# Reading substitutions in a minibinder against a Marinobacter porin

Target, a porin from Marinobacter: MAGSSLTRRKMNYYGLAADDKDRESGLEDVDEAYIGVKGDSFGQVWVGSDDSTYESAIDRIANFYEFAAYNFGGGYETGEGDLVQYKTPSFGGLTLGAAVQINGDLDNLDADDDGVNDLGDKGDKKSYPYQLAATYAVDNVEVAVAMDSNDGAGGPNNENTYGLRATVGLDALSLTGQYQTRKDVGDRYGVHAVYAVGPNQFAATYELDVADDSGDTERSTITLQALHNVSHHMYVYVEGYLGNGDDGVYGVADESERSALAVGGVYYF

Starting binder, 77 residues: EIRFNAMGDAKEQKKVLKKMVKVMLKDEEVQQNPTLMAALEALKEELDKADDDDDDDDDIFYLLFLFLYIIFFVSSN

Computed backbone of the complex, before any changes:
């Protein structure tokens, strides 16, 4: 048996808040913190805060864009803290993954999936949500299926989340289709294209959310990104969001359209 | 890593642009491109002028256009 240690630490800094004047000196948040071991024959096991097994397998849209909170398809939120995760090596293109959140304190702040965090929704009960994923890669195609048990103290239901994803690589172009569903909440569809040329990257995404309610309430979003690698230390980007849906889909009566423009960048030390 | 971002608010977007331009002007790879440095310094002057206006949201699209032109046509070579 062979193994190696894998340790990652990632810090995030958000420029929307009081740090506009202290960019060079400040860290705003810790995004990931985990410790693990990796071996060629057994795969890898790691513990801590990280993107979940389900999220890593399925959600290629929300994890791609910098402003995921405005309404991006692909994302049923999953617990990212206190995870134990396992991933097999690739066997003929097949990789299997599993995760469990230890201590059962699921940190699901948006329990009703309305895009607004529901502070104080965590219950006193312990839970141990678990996830399973299978990813198969052959040639230029990758497909994945995954589930999240969605057991937790928050939210109106604890029904399983299921996801399906396919990605095709065509030289500089990457195309992804994804589908996610949770009983009594709804279906989420997404198509996502990324084109890389030199220091530049361009992306376009279409998402459709169909709620599992009496009216089958629909919301669709077009998302665009233009990104430029300024140097080995920095990239900058602009993102645009064009949303449409049934009346009131954004929580405000008579509002059926919503748009946003975001600008940003990341600097690496 | 440090992340700069602003969404929706023209005043906040101008502040983020200004901070990103200041960081780019200090980047060692950027500093080796005099044409890019000159373009970024000109944009910084435009951002400084816009900073003093009471509510001039109409110029955010002009400033974003200049920024995109610099990064995609000057910086990309």
């Amino acid at each position: 048996m062979a193994g190696s240690s894998l340790t990652r630490r990632k810090m995030n800094y958000y420029g929307l808040a009081a740090d506009d004047k202290d960019r060079e000196s400040g860290l705003e948040d810790v995004d990931e913190a985990y410790i693990g071991v990796k071996g060629d024959s057994f795969g890898q096991v790691w513990v801590g805060s990280d993107d979940s097994t389900y999220e890593s397998a399925i959600d290629r849209i929300a994890n791609f864009y910098e402003f995921a909170a405005y309404n991006f398809g692909g994302g049923y939120e999953t617990g990212e803290g206190d995870l134990v995760q396992y991933k097999t090596p690739s066997f003929g293109g097949l990789t299997l993954g599993a995760a469990v959140q230890i201590n059962g304190d699921l940190d699901n702040l948006d329990a009703d999936d309305d895009g607004v965090n529901d502070l104080g929704d965590k219950g006193d009960k312990k839970s141990y949500p678990y996830q399973l994923a299978a990813t198969y890669a052959v040639d230029n195609v990758e497909v994945a299926v995954a589930m999240d048990s969605n057991d937790g103290a928050g939210g109106p239901n604890n029904e399983n989340t299921y996801g399906l994803r396919a990605t095709v690589g065509l030289d500089a172009l990457s195309l992804t289709g994804q589908y996610q569903t949770r009983k009594d909440v709804g279906d989420r569809y997404g198509v996502h294209a990324v084109y890389a040329v030199g220091p530049n990257q361009f992306a376009a995404t279409y998402e459709l959310d169909v709620a599992d309610d009496s009216g089958d309430t629909e919301r669709s979003t077009i998302t665009l990104q233009a990104l430029h690698n300024v140097s080995h230390h920095m990239y900058v980007y602009v993102e645009g969001y064009l949303g449409n849906g049934d009346d009131g889909v954004y929580g405000v009566a008579d509002e059926s359209e919503r748009s946003a423009l975001a600008v940003g960048g990341v600097y690496y030390f | 890593e440090i992340r700069f971002n602003a969404m929706g608010d023209a005043k906040e977007q101008k502040k983020v642009l200004k901070k990103m331009v200041k960081v780019m002007l200090k980047d060692e790879e950027v500093q080796q491109n005099p044409t890019l440095m000159a373009a970024l310094e000109a944009l910084k002057e435009e951002l400084d002028k816009a900073d003093d206006d009471d509510d001039d949201d109409d110029d955010i699209f002009y400033l974003l256009f200049l920024f995109l032109y610099i990064i995609f046509f000057v910086s990309s070579n």

The site centers on the target's C-terminal strands. The binder's strand 1 forms backbone hydrogen bonds with target L261, V263, G265 and Y267. Helices 1 and 4 cover a largely nonpolar face that includes target M234, V236 and V238, with polar contacts around target H228, S231 and H232.

All structures and binding changes here are computed predictions, not observations. Substitutions are always in the binder, and each mutant is compared with the reference, the best design so far.

## N5->R, K19->R, D27->H

Would N5->R, K19->R and D27->H strengthen the binder's grip?

Prediction: No, they weaken it greatly.

On strand 1, R5 adds a salt bridge to target E28. Loop residue H27 keeps the hydrogen bond to target S231 and adds packing, while position 19 stays uninvolved. Nearby, binder E29 loses some of its hold on target H232, which may outweigh these gains.

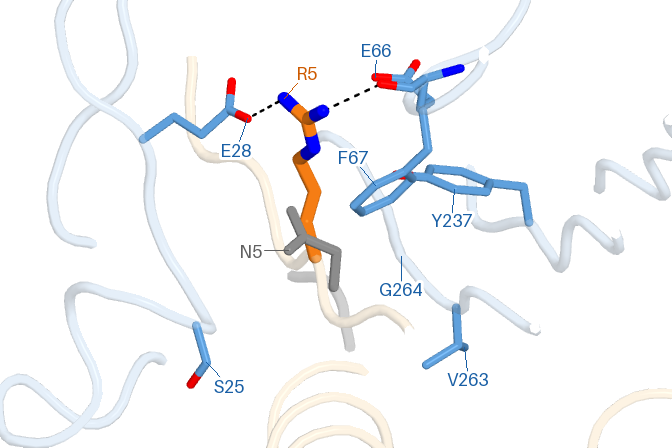
N5->R near target E28, E66 and F67, with the old side chain gray, the new one orange and target residues blue. In every panel, a dashed line is a polar contact in that particular model; the text follows the consensus of the predictions, so the two can differ.

## N5->W, A6->F, K19->R, E29->N

Is binding preserved, improved or reduced following N5->W, A6->F, K19->R and E29->N?

Prediction: Sharply reduced.

No reliable binding arrangement emerges. Two large aromatics may crowd the pairing strand, where N5 touches target F67 and A6 pairs with target V263. Shortening E29 could also cost its bonds to target H232.

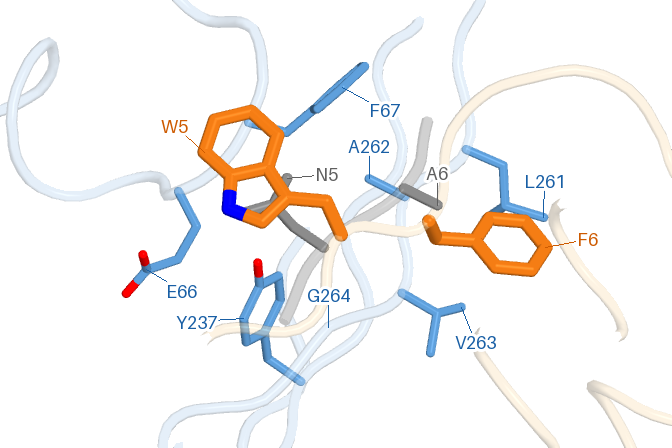
N5->W and A6->F near target F67 and V263.

## L17->K, E29->P, S76->M

What happens if we go with L17->K, E29->P and S76->M?

Prediction: Binding gets much weaker.

The placement becomes uncertain, so we can only infer why. K17 brings charge near target V263, and neither proline nor methionine can reproduce the side-chain hydrogen bonds of E29 to target H232 or S76 to target N200 and H228.

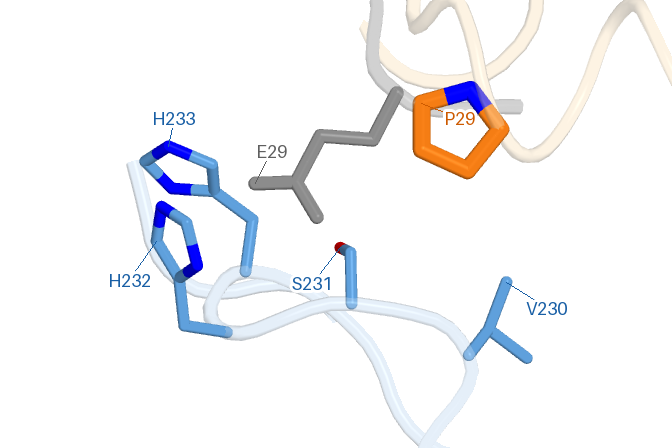
E29->P near target S231 and H232.

## A6->K, K26->R, D27->P, F61->L

Are A6->K, K26->R, D27->P and F61->L expected to enhance or reduce affinity?

Prediction: Expected to reduce it severely.

This mutant finds no dependable fit. K26 and F61 contribute little contact in the reference, so suspicion falls on placing lysine beside nonpolar target V263 and removing the aspartate that bonds to target S231.

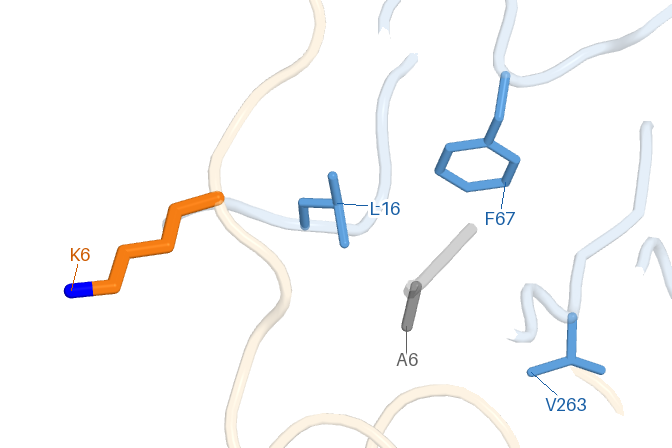
A6->K overlaid on the reference pose, near target L16, F67 and V263.

## F4->A, G8->Q, L64->F

Any binding penalty from F4->A, G8->Q and L64->F?

Prediction: Yes, a large one.

The binder shifts, and strand positions 2, 4 and 8 lose their backbone bonds to target Y267, G265 and L261. In helix 4, F64 keeps target V263 but leaves L261. Side chains can evidently influence pairing that the backbone itself makes.

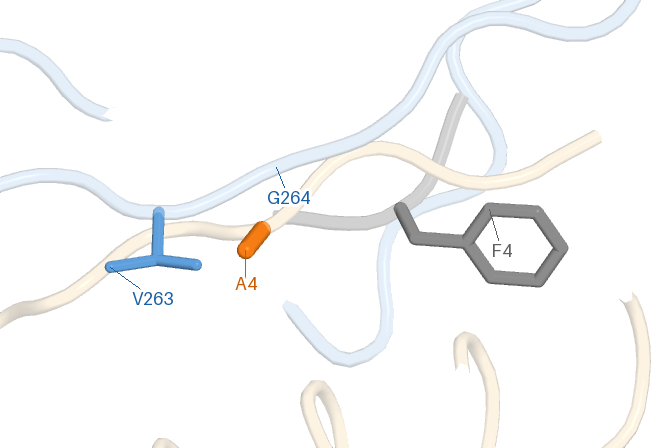
F4->A near target V263 and G264, with the old binder overlaid on the new pose.

## M24->I, L64->F, S75->Q

Do M24->I, L64->F and S75->Q leave binding increased, decreased or unchanged?

Prediction: Greatly decreased.

Q75 adds a hydrogen bond to the backbone of target V230, but the shorter I24 no longer reaches that residue. F64 retains leucine's partners, yet binder G8 unpairs from target L261 and helix 1 loses packing. The larger ring may disturb the seating.

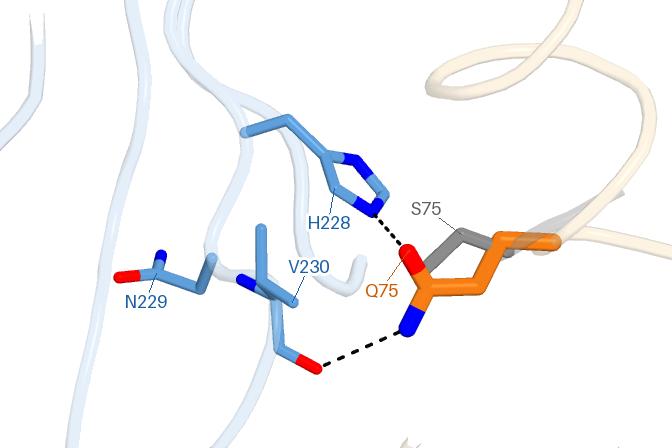
S75->Q near target H228, N229 and V230.

## R3->I, N5->I, E29->T, S76->I

Would R3->I, N5->I, E29->T and S76->I tighten the grip?

Prediction: No, they loosen it dramatically.

The complex is too uncertain to read contacts from. R3, E29 and S76 make polar contacts with target E66, H232 and H228, respectively, and replacing all of them may remove too much anchoring.

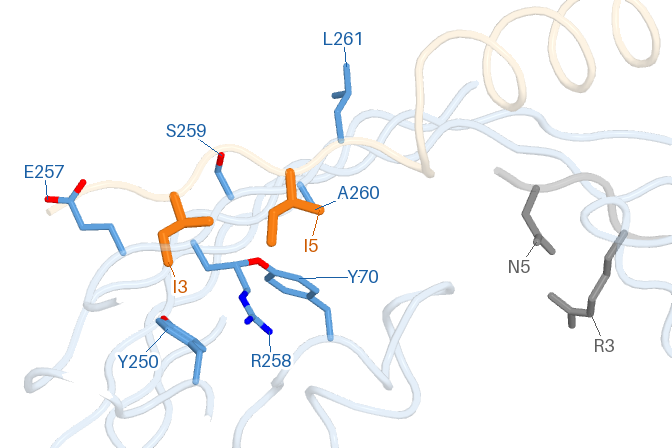
R3->I and N5->I overlaid on the reference pose, near target Y70, R258 and A260.

## F4->A, K15->N, E29->Y

Is binding preserved, improved or reduced after F4->A, K15->N and E29->Y?

Prediction: Heavily reduced.

No convincing placement appears. K15 has no steady target partner, so likelier causes are trimming F4, which pairs with target G265, or putting a bulky ring where E29 meets target H232.

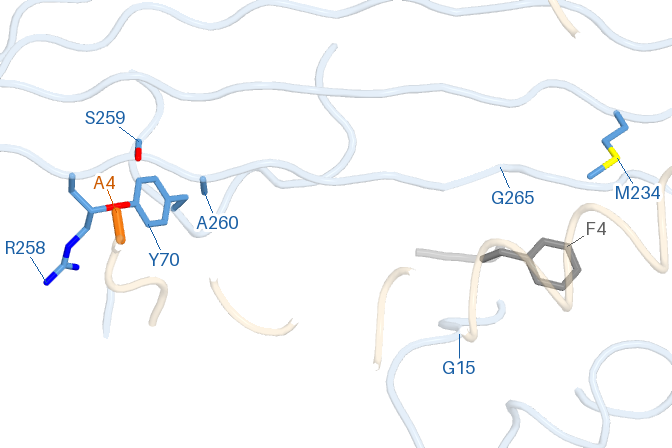
F4->A overlaid on the reference pose, near target M234, A260 and G265.

## I2->R, V23->F, F72->Y

What happens to binding with I2->R, V23->F and F72->Y?

Prediction: It gets far weaker.

The binder moves. R2 stays paired but loses target Y13, while F23 keeps valine's partners. Y72 loses target L227 and H228, and binder S76 loses its bond to H228. Perhaps the added hydroxyl fits poorly and displaces the end of helix 4.

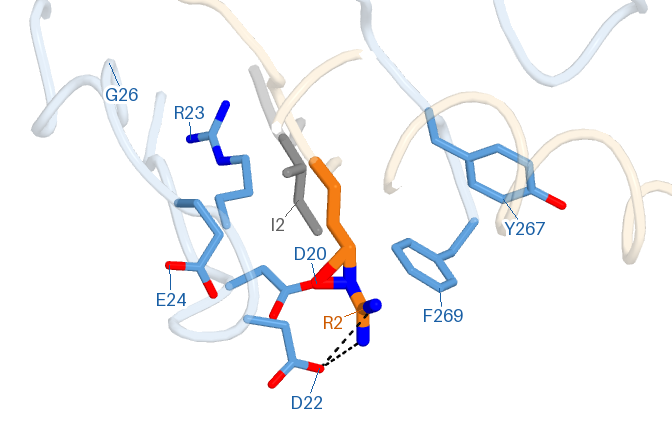
I2->R near target Y267 and F269.

## F4->R, M20->Q, L64->I

Should we expect F4->R, M20->Q and L64->I to enhance or reduce affinity?

Prediction: Reduce it, by a wide margin.

Q20 trades packing on target M234 for a hydrogen bond to Y267, and I64 gains target V238. However, the binder shifts and positions 2 and 4 lose their backbone bonds, plausibly the greater cost.

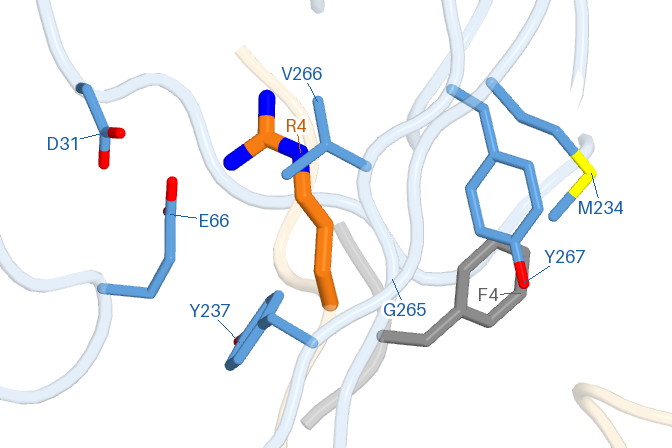
F4->R near target G265, V266 and Y267.

## K19->M, E28->K, L64->Q, L68->F

Any penalty from K19->M, E28->K, L64->Q and L68->F?

Prediction: Yes, a heavy one.

Binder positions 19 and 28 have little target contact before or after, and F68 still meets target V238. Q64 only grazes target L261 and V263, suggesting that a polar amide covers this greasy patch poorly.

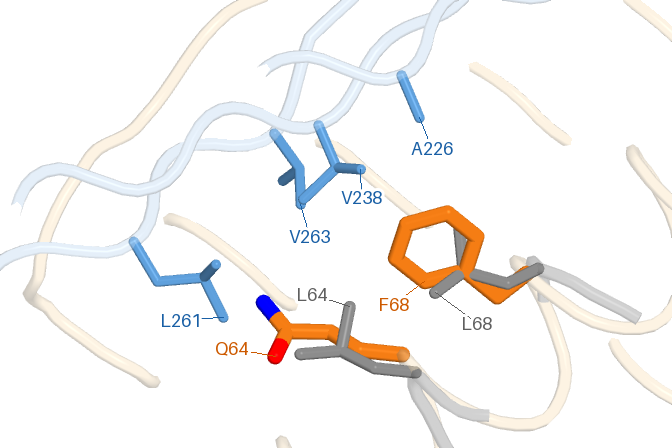
L68->F and L64->Q near target V238, L261 and V263.

## I2->E, N5->S, M20->N, I71->H

How would you classify the effect of I2->E, N5->S, M20->N and I71->H on binding?

Prediction: Strongly decreased.

No trustworthy complex forms. I2, M20 and I71 lie against target F269, M234 and V236, respectively. Making all three polar probably sacrifices hydrophobic burial across the site.

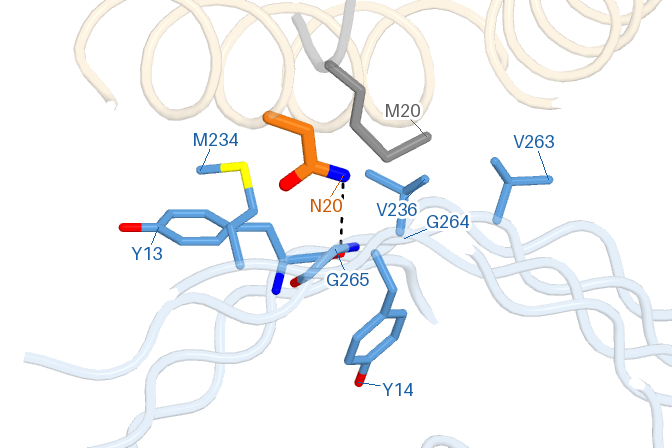
M20->N near target M234, V236 and G264.

## R3->H, Q13->M, I71->V

Would R3->H, Q13->M and I71->V strengthen the grip?

Prediction: Yes, they strengthen it.

H3 gives up arginine's bonds to target N12 and E66 but escapes the like charge of target K10. In helix 1, M13 swaps a hydrogen bond for nonpolar packing on target L261, keeping V263. V71 retains isoleucine's partners. Less repulsion and better burial may both help, and all three substitutions enter the reference.

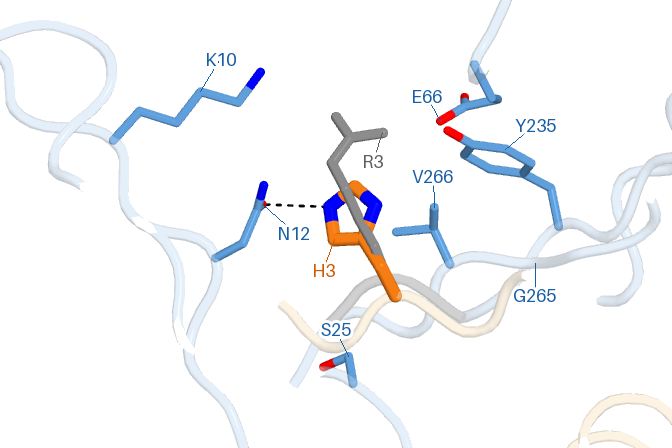
R3->H near target K10, N12, E66 and V266.

## H3->N, L64->I, F72->H

Is binding preserved, improved or reduced following H3->N, L64->I and F72->H?

Prediction: Reduced.

N3 scarcely reaches target V266, and I64 exchanges target V263 for V238. H72 adds a hydrogen bond to target N200, but binder V71 loses target V236 and binder S76 loses target H228. Helix 4 may sit less snugly, and the reference stands.

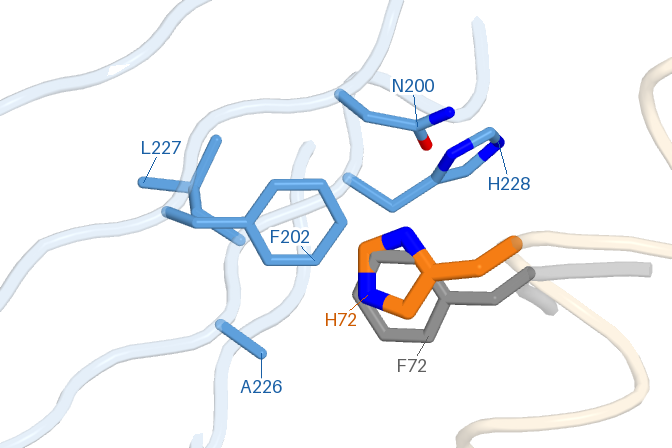
F72->H near target N200, F202 and H228.

## E1->S, N5->R, M7->G, I60->F

What happens if we go with E1->S, N5->R, M7->G and I60->F?

Prediction: Binding improves.

S1 keeps target Y268 but loses V266, and R5 bonds to the backbone of target E66. G7 surrenders methionine's packing, while F60 newly reaches target L261. Binder F4, M13 and L17 gain contacts, perhaps because removing bulk lets the binder settle closer. All four substitutions carry forward. N5->R also appears in the first mutant, so it alone guarantees nothing.

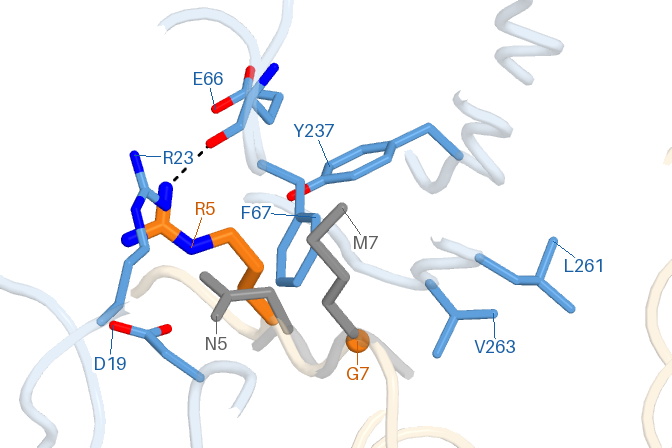
N5->R and M7->G near target E66, F67 and L261.

## G7->A, E12->P, S75->K

Are G7->A, E12->P and S75->K expected to enhance or reduce affinity?

Prediction: Expected to reduce it.

A7 packs against target F67 and A262, but binder F4, R5 and M13 lose contacts. K75 forfeits serine's hydrogen bond to target H228. P12 loses a faint touch on target A18 and may strain helix 1. These possible costs cannot be separated.

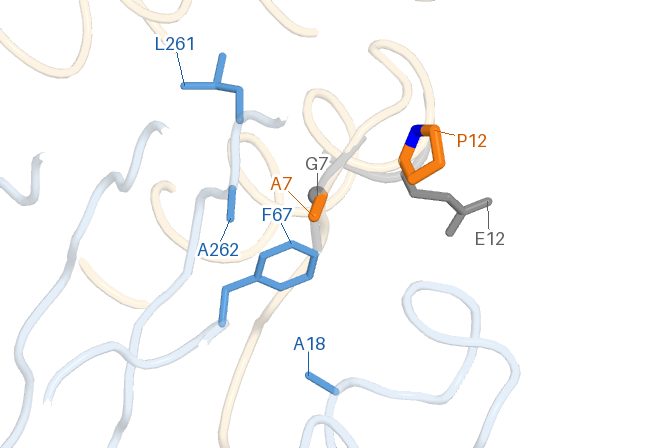
G7->A and E12->P near target A18, F67 and A262.

## What this target asks of a binder

The best design carries E1->S, R3->H, N5->R, M7->G, Q13->M, I60->F and I71->V, and is predicted to bind better than the start, with a confidently modelled interface.

Final binder: SIHFRAGGDAKEMKKVLKKMVKVMLKDEEVQQNPTLMAALEALKEELDKADDDDDDDDDFFYLLFLFLYIVFFVSSN

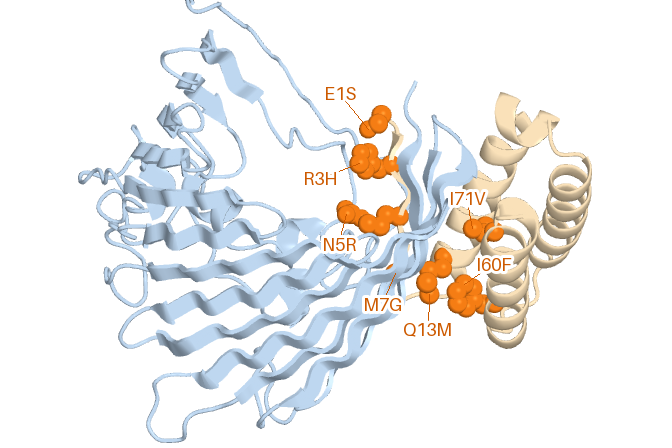
The final complex, with the target pale blue, the binder pale orange and side chains that differ from the start as orange spheres.

Because substitutions come in groups, preferences at single positions remain inferences. The predictions favor an intact strand pairing, with binder I2, F4, A6 and G8 bonded to target Y267, G265, V263 and L261. Histidine at 3, arginine at 5 and glycine at 7 suit that arrangement.

They also favor nonpolar cover. Binder M13, L17 and F60 gather around target L261 and V263, while M20, V23 and M24 cover target M234. Binder F67, L68 and V71 meet target V236 and V238, and F72 lies against target F202 and A226. At the rim, they favor hydrogen bonds from binder D27 to target S231, E29 to target H232, and S75 and S76 to target H228.

The predictions argue against replacing F4 or L64, enlarging A6, making the nonpolar cover polar, or trading away the rim's hydrogen bonds. A new contact appears to be worth little if it unseats the strand or the helices.